# Fitting a minibinder to a hemerythrin domain

How can one small protein satisfy a surface that is both greasy and charged? Nonpolar side chains favor burial, while charged ones give up water at a cost that a well-placed partner must repay. A largely helical site on the hemerythrin HHE cation binding domain-containing protein from Corynebacterium poses this problem.

Target sequence: MEALRRHIYLEEEIVFPHLQRGTLMMPLMVMREEHGQLWQRIDAHAESVQNQSGEPNKVEEICPEILALLDRHNQKEEPIIYPHMDADLSSDDQEKIRDLLAGGAMPSDWVCEAMR

Starting 64-residue binder: PPSPEERLYDRLAEEGLDRNPEFGSSDLYIYVMLEFAPANGGKSPDHKLMYRVVKRTIARRRAQ

Predicted complex (target, then binder):
């Protein structure tokens, strides 16, 4: 679930600001809303795991609810957003993205925009 | 036969999964996108083809 939070952070803080114009304004608003839905479910999952610390979680215990929502989210994002994702990324932006993809830390107190 | 560009997408996608086998299509796509320009003389990618190759590579790897 940390990888998913990090991916949302990457998109909202580094990628989306370069795309918020013209015909992409409404699609990006939808993407940010769905990030909020994902974030809320990730938080609920994390709280559930913490409360079940005495019960072993299976390695295969993936949250089907989160995965289904993520799949629907990606199906909307792929044809609309992805063709534009490299627009106007600076060298600094690119290095930040590479670090995040390698498992680098995001700010511990950051939450997606829809959850603020 | 696949074009040189398509082969490069596939190579970069394989490298991305070697580095992080848990990459989903979104993260792998971003990885390949960022690595493509340096590997191909600074040229912009064909995003539609690149995404198709990324998804195909993931499906191939997970079928093993």
């Amino acid at each position: 679930m940390e990888a998913l939070r990090r991916h949302i952070y990457l998109e909202e803080e580094i990628v989306f600001p370069h795309l918020q114009r013209g015909t992409l304004m409404m699609p990006l608003m939808v993407m940010r809303e769905e990030h909020g839905q994902l974030w809320q479910r990730i938080d609920a999952h994390a709280e559930s795991v913490q409360n079940q610390s005495g019960e072993p979680n299976k390695v295969e215990e993936i949250c089907p609810e989160i995965l289904a929502l993520l799949d629907r989210h990606n199906q909307k994002e792929e044809p609309i957003i992805y063709p534009h994702m490299d627009a106007d990324l600076s060298s600094d932006d690119q290095e930040k993205i590479r670090d995040l993809l390698a498992g680098g830390a995001m700010p511990s107190d950051w939450v997606c925009e829809a959850m603020r | 036969p696949p074009s040189p560009e398509e082969r490069l997408y596939d190579r970069l996608a394989e490298e991305g999964l070697d580095r992080n086998p848990e990459f989903g299509s979104s993260d792998l796509y971003i990885y390949v996108m960022l690595e493509f320009a340096p590997a191909n003389g600074g040229k912009s990618p064909d995003h539609k083809l690149m995404y198709r190759v990324v998804k195909r590579t993931i499906a191939r790897r997970r079928a093993q």

The binder's second helix lies across the site, from target H7 past Y82, M85 and L101 to R98, while its third helix reaches target E78 and P83. All structures and binding outcomes here are computed, not measured. Each step makes substitutions in the incumbent, the best binder so far, and is compared with it.

## Step 1: F23Y + D27E

Problem: How does F23Y + D27E affect the thermodynamic favorability of binding?

Solution: Predicted favorability falls sharply. Loop residue F23 rests against target L101, and D27 in the second helix hydrogen-bonds to target H7. The substitutions add a hydroxyl and lengthen the acid, but the variant cannot be placed reliably, so its contacts are unknown.

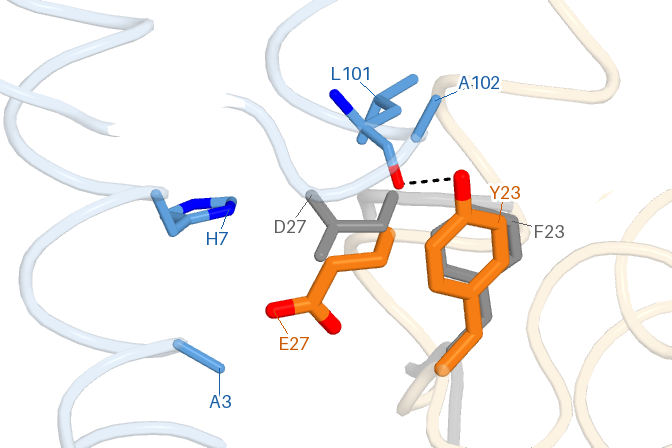
D27E and F23Y near target H7 and L101, with old side chains gray, new ones orange and target residues blue. The close-ups each come from a single predicted structure, whose polar contacts are dashed; the text goes by what most predictions agree on, which may be fewer bonds.

## Step 2: S26E + D27S

Problem: Does S26E + D27S make the binder bind better?

Solution: No, predicted binding is far worse. Binder S26 hydrogen-bonds to target N74 and Y82. Glutamate may crowd that spot, while serine at 27 may fall short of target H7, though no dependable complex emerges to check.

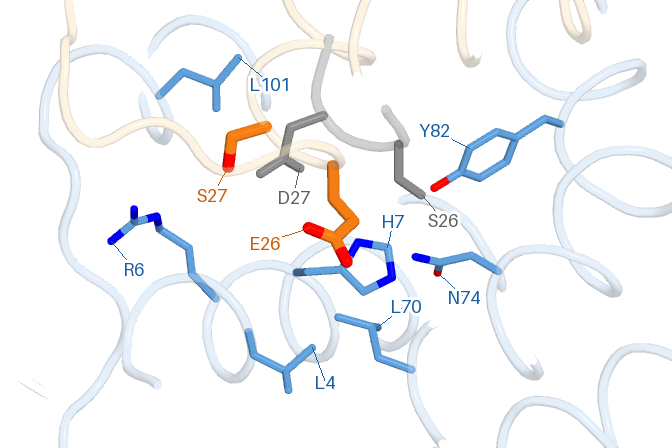
S26E and D27S near target H7, N74 and Y82.

## Step 3: Y29Q + S44R

Problem: Would you expect Y29Q + S44R to loosen the binder's hold?

Solution: No, the modelled hold tightens. In the second helix, Y29 bonds to the backbone of target Y82, whereas Q29 bonds to target E78. Binder S25 and S26 also engage E78, as the S26 bond to Y82 and binder Y51's bond to E78 disappear. In a loop, R44 forms a salt bridge with target D86 where serine had no lasting contact. Both target acids gain partners, plausibly explaining the improvement, and this variant becomes the incumbent.

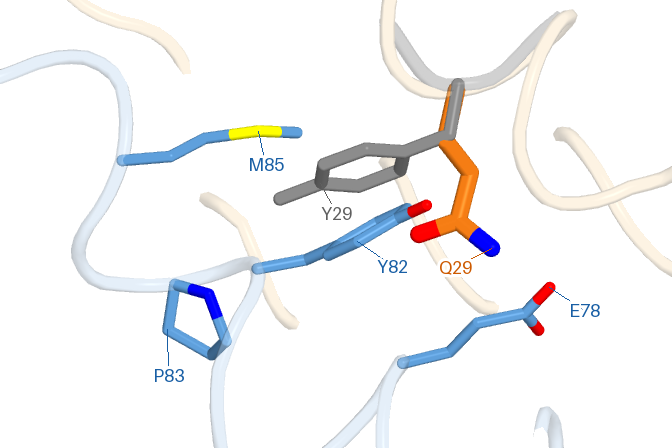
Y29Q near target E78 and Y82.

## Step 4: S25T + M33N

Problem: What does S25T + M33N do to the favorability of binding?

Solution: It drops steeply in the prediction. Threonine loses serine's hydrogen bond to target E78, perhaps because its branch fits poorly. Further along the helix, N33 keeps methionine's contact with target D86 but leaves M85. Binder L34 also releases target R98, suggesting a disturbance along the whole helix.

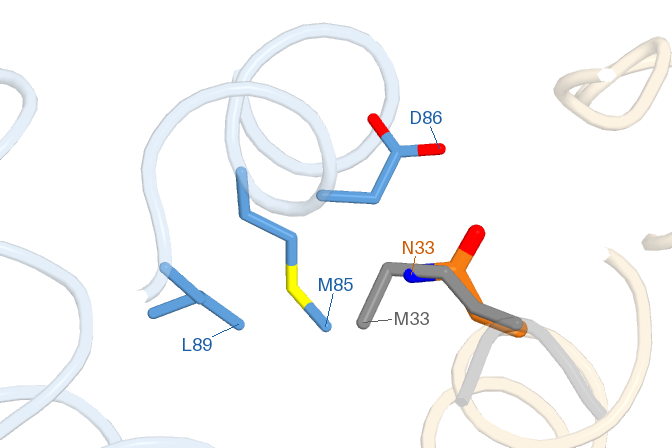
M33N near target M85 and D86.

## Step 5: S26Q + M33G

Problem: Is binding better with S26Q + M33G?

Solution: No, it is predicted to be worse. Q26 keeps serine's bond to target N74, but the bonds from binder positions 25 and 26 to target E78 vanish. Glycine, which has no side chain and tends to destabilize helices, gives up target M85 and only grazes D86.

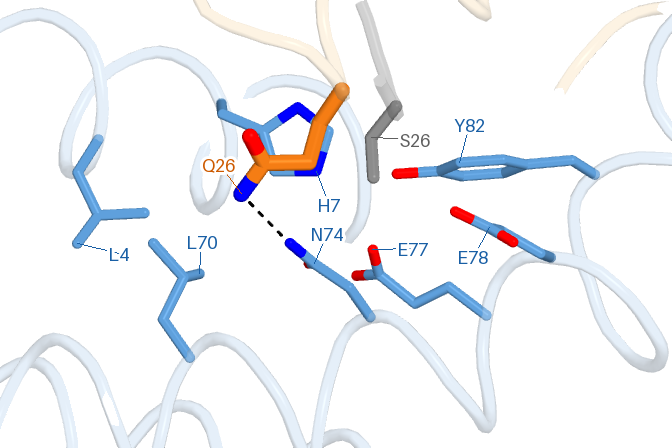
S26Q near target H7, N74 and E78.

## Step 6: F23Y + S25R + E35K + H47L

Problem: Should F23Y + S25R + E35K + H47L loosen the hold?

Solution: Yes, the computed hold loosens greatly, with no trustworthy arrangement found. E35K puts a positive charge where the binder paired with target R98, and leucine cannot reproduce H47's hydrogen bond to target D86. Either could hurt, as could the changes at 23 and 25.

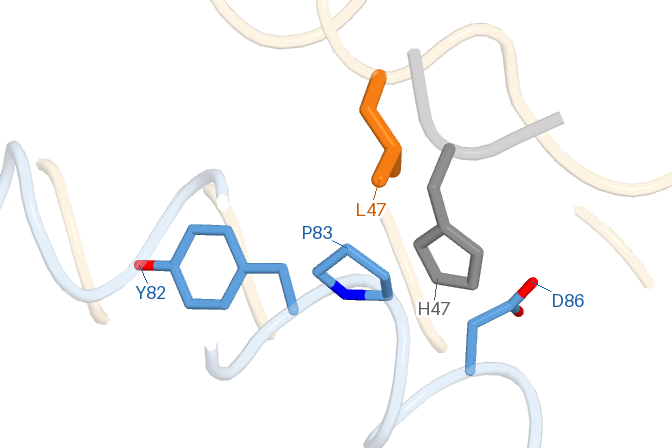
H47L near target P83 and D86.

## Step 7: R44S + H47R

Problem: How does favorability respond to R44S + H47R?

Solution: Predicted favorability goes down. The salt bridge to target D86 moves from the binder's loop to R47 in the third helix, which also bonds to the backbone of target Y82. Apparently this does not replace R44 and H47 working together.

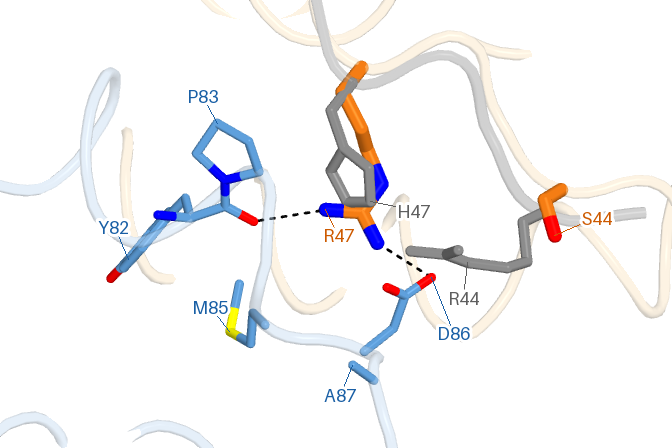
H47R and R44S near target Y82, P83 and D86.

## Step 8: S25F + L34F + P45D + Y51W

Problem: Does S25F + L34F + P45D + Y51W improve binding?

Solution: No, predicted binding is much worse, and the binder's position is uncertain. F25 lacks the hydroxyl that served target E78, and D45 puts an acid near target D86. Larger rings may also fit poorly where binder L34 meets target I97 and Y51 meets E78.

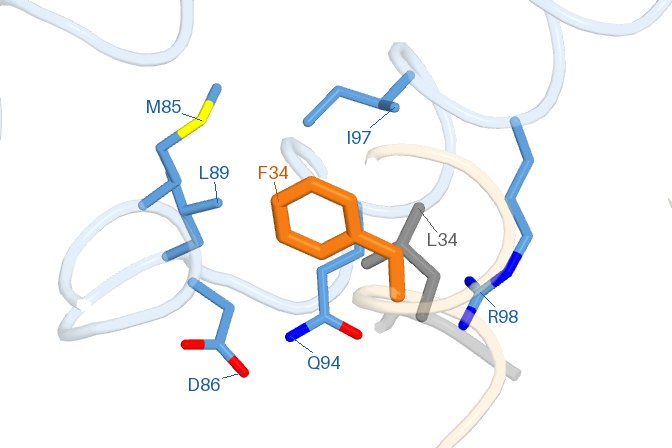
L34F near target Q94, I97 and R98.

## Step 9: M33A + E35Y

Problem: Would you expect a looser hold from M33A + E35Y?

Solution: Yes, the modelled hold loosens. Alanine only brushes target M85, where methionine covered both M85 and D86. Neutral Y35 leans against target R98 but cannot keep glutamate's salt bridge, and binder L34 loses R98 too.

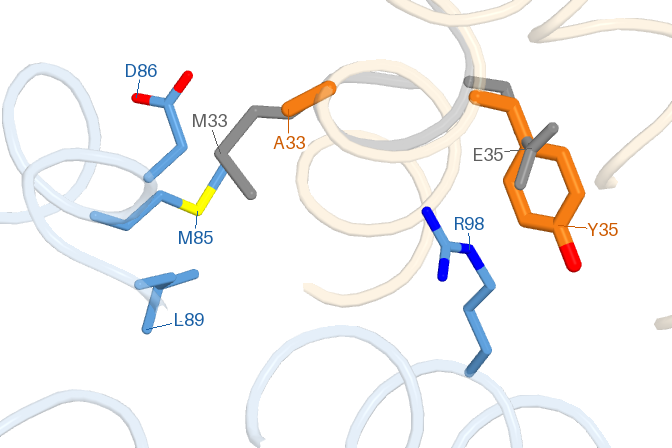
M33A and E35Y near target M85, D86 and R98.

## Step 10: L34Q + E35K + P45S + H47R

Problem: How is favorability affected by L34Q + E35K + P45S + H47R?

Solution: It is predicted to plunge, and no credible complex forms. Glutamine puts a polar group where leucine met target I97, and lysine may repel target R98. Their effects cannot be separated from the accompanying changes near target D86.

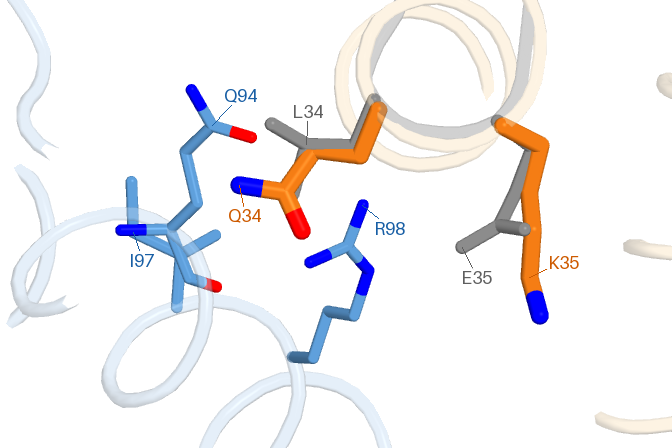
L34Q and E35K, overlaid on the earlier design's pose, near target Q94, I97 and R98.

## Step 11: F23Y + Q29N

Problem: Does F23Y + Q29N strengthen binding?

Solution: No, computed binding weakens. Y23 stays against target L101 and adds a hydrogen bond to its backbone. However, N29, one carbon shorter than glutamine, scarcely reaches target E78, and binder S25 and S26 lose their bonds there too. Reach at position 29 seems to matter.

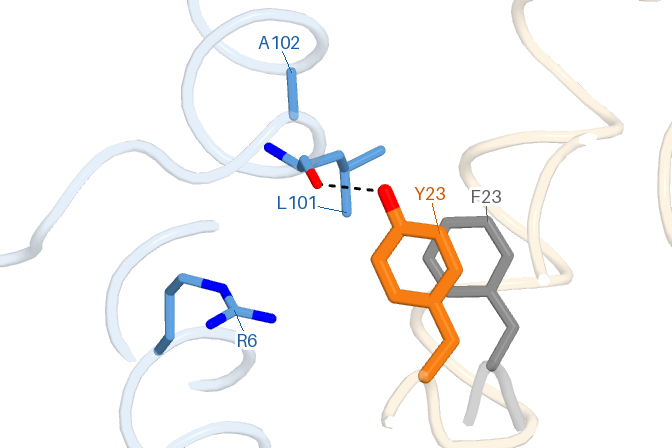
F23Y near target L101.

## Step 12: A37M + Y51R

Problem: Should A37M + Y51R weaken the hold?

Solution: No, the predicted hold tightens. Methionine in the second helix reaches target D86, which alanine did not. R51 keeps tyrosine's contact with target E78, bonds to its backbone and extends to target P79. Longer, flexible side chains appear to cover more of the site, and both join the incumbent.

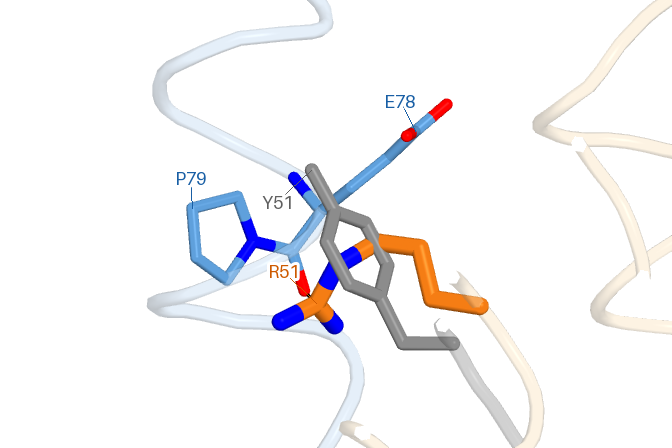
Y51R near target E78 and P79.

## Step 13: Y31W + K55A

Problem: Which way does Y31W + K55A move favorability?

Solution: Downward, in the prediction. Like tyrosine, W31 only skims target L101, so the larger ring adds little. Alanine removes the third helix's salt bridge to target E78, and binder R51 loses its bond to that residue's backbone, leaving the acid less well partnered.

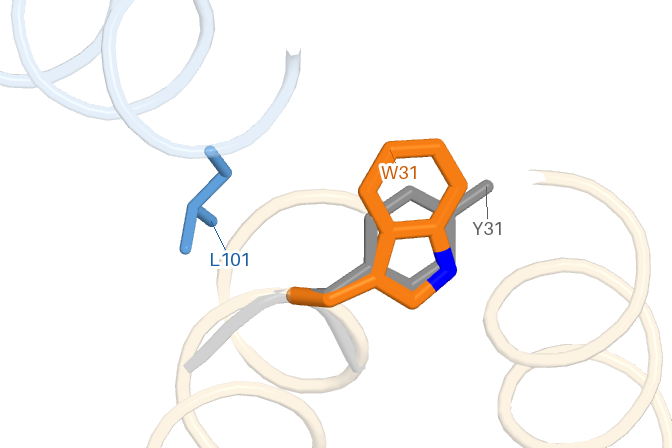
Y31W near target L101.

## Step 14: F23M + K55E

Problem: Does the binder bind better with F23M + K55E?

Solution: No, predicted binding is far worse. M23 still touches target L101, but E55 turns a partner of target E78 into a like charge. Binder S25 and S26 lose E78, with S26 bonding to target E77 instead. Repulsion may have shifted the interface.

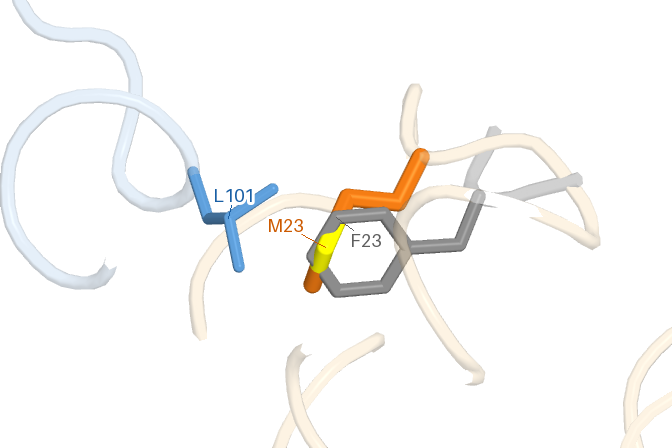
F23M near target L101.

## Step 15: F23D + I30Y + Y31F + K55R

Problem: Would you expect F23D + I30Y + Y31F + K55R to loosen the hold?

Solution: Yes, the computed hold is much looser, with no reliable placement. Binder I30 nestles among target Y82, M85 and L101, where tyrosine may be too large, and D23 brings charge to nonpolar L101. The other substitutions are chemically milder, but cannot be cleared.

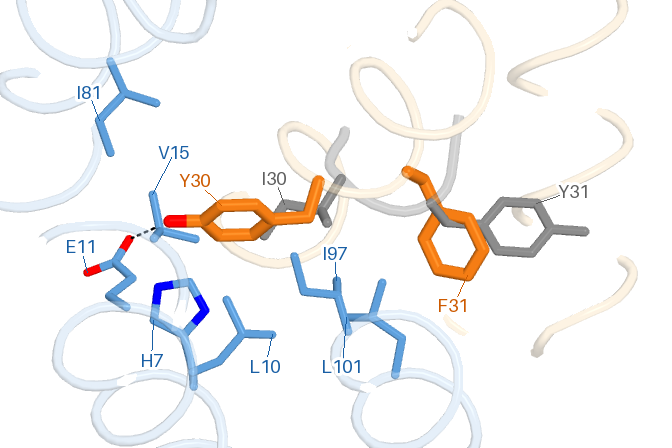
I30Y and Y31F near target L10, I97 and L101.

## Step 16: S25M + R44M

Problem: What happens to favorability with S25M + R44M?

Solution: Its predicted value falls steeply, and the complex is unresolved. Methionine can replace neither serine's hydrogen bond to target E78 nor arginine's salt bridge to target D86, so both acids probably lose a partner.

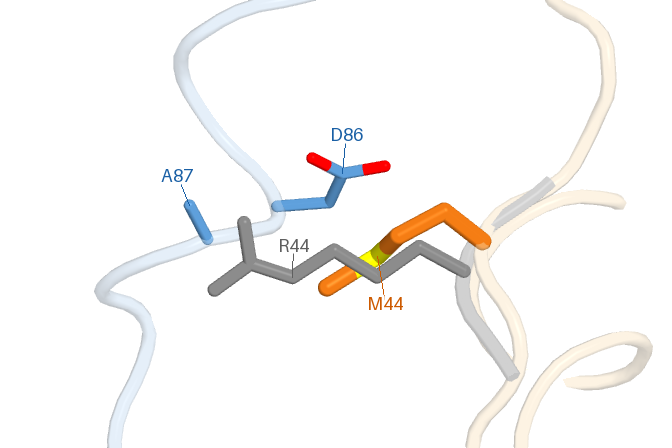
R44M near target D86 and A87.

## Step 17: S26F + H47R

Problem: Does S26F + H47R help binding?

Solution: No, predicted binding is far worse, without a convincing fit. Phenylalanine is bulky and lacks the hydroxyl that binder S26 offers target N74 and E78. R47 allowed a defined complex in step 7, so suspicion falls mainly on F26.

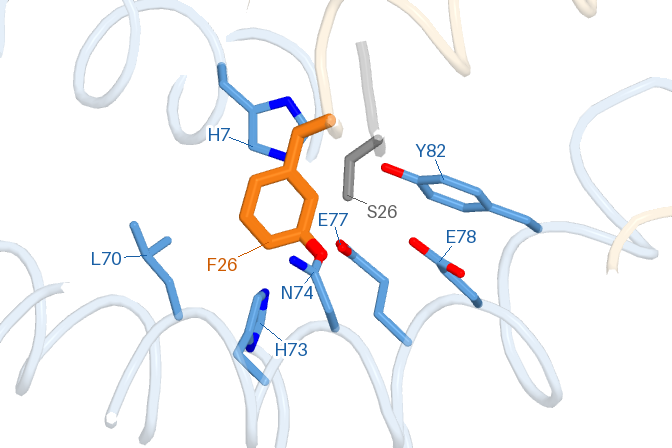
S26F near target N74, E78 and Y82.

## Step 18: F23W + M33N + P38E + K48R

Problem: Should F23W + M33N + P38E + K48R loosen the hold?

Solution: No, the modelled hold tightens, and all are kept. W23 retains contact with target L101 and bonds to its backbone. E38 pairs with target R98, which proline never engaged. R48, like lysine, makes no persistent contact, and binder R51 takes over from K55 in pairing with target E78. N33 now touches target M85 and hydrogen-bonds to D86, so its loss in step 4 may reflect T25 or different surroundings. No single substitution can be credited.

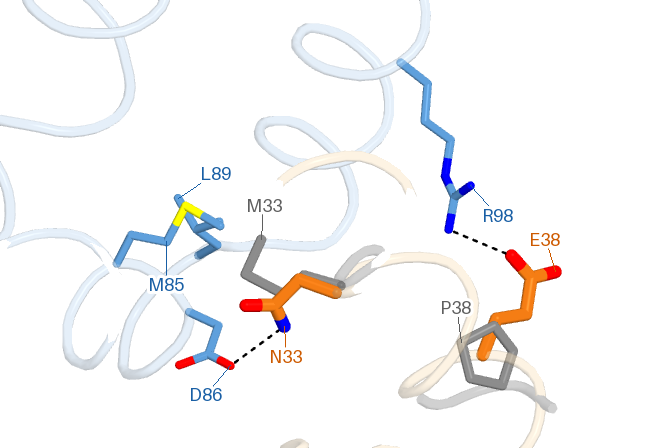
M33N and P38E near target M85, D86 and R98.

## What this target wants

The best design combines steps 3, 12 and 18. It is predicted to bind far better than the start, with a confidently modelled interface.

Final sequence: PPSPEERLYDRLAEEGLDRNPEWGSSDLQIYVNLEFMEANGGKRPDHRLMRRVVKRTIARRRAQ

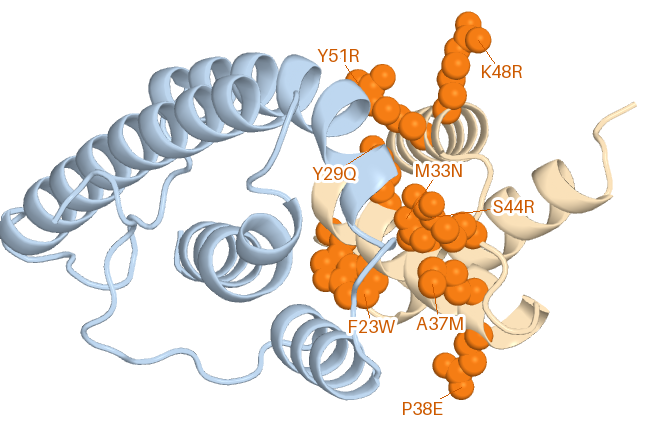
The final complex, with the target pale blue, the binder pale orange and side chains that differ from the start as orange spheres.

The predictions favor a nonpolar core bordered by matched polar groups. Binder I30 and L34 supply moderately sized aliphatic side chains for target M85, I97 and L101, while W23 offers L101 both a ring and a hydrogen-bond donor.

Target E78 is served by small hydroxyls at binder 25 and 26, glutamine's reach at 29 and a positive charge at 51. Target D86 takes R44, hydrogen bonds from N33 and H47, and contact from M37. Acids at binder 35 and 38 meet target R98, and D27 bonds to target H7.

The predictions disfavor enlarging 25 or 26, shortening 29, cutting 33 to alanine or glycine, replacing I30 or L34, removing R44, and reversing the charge at 35 or 55. Because substitutions were always tested in combination, each preference remains an inference.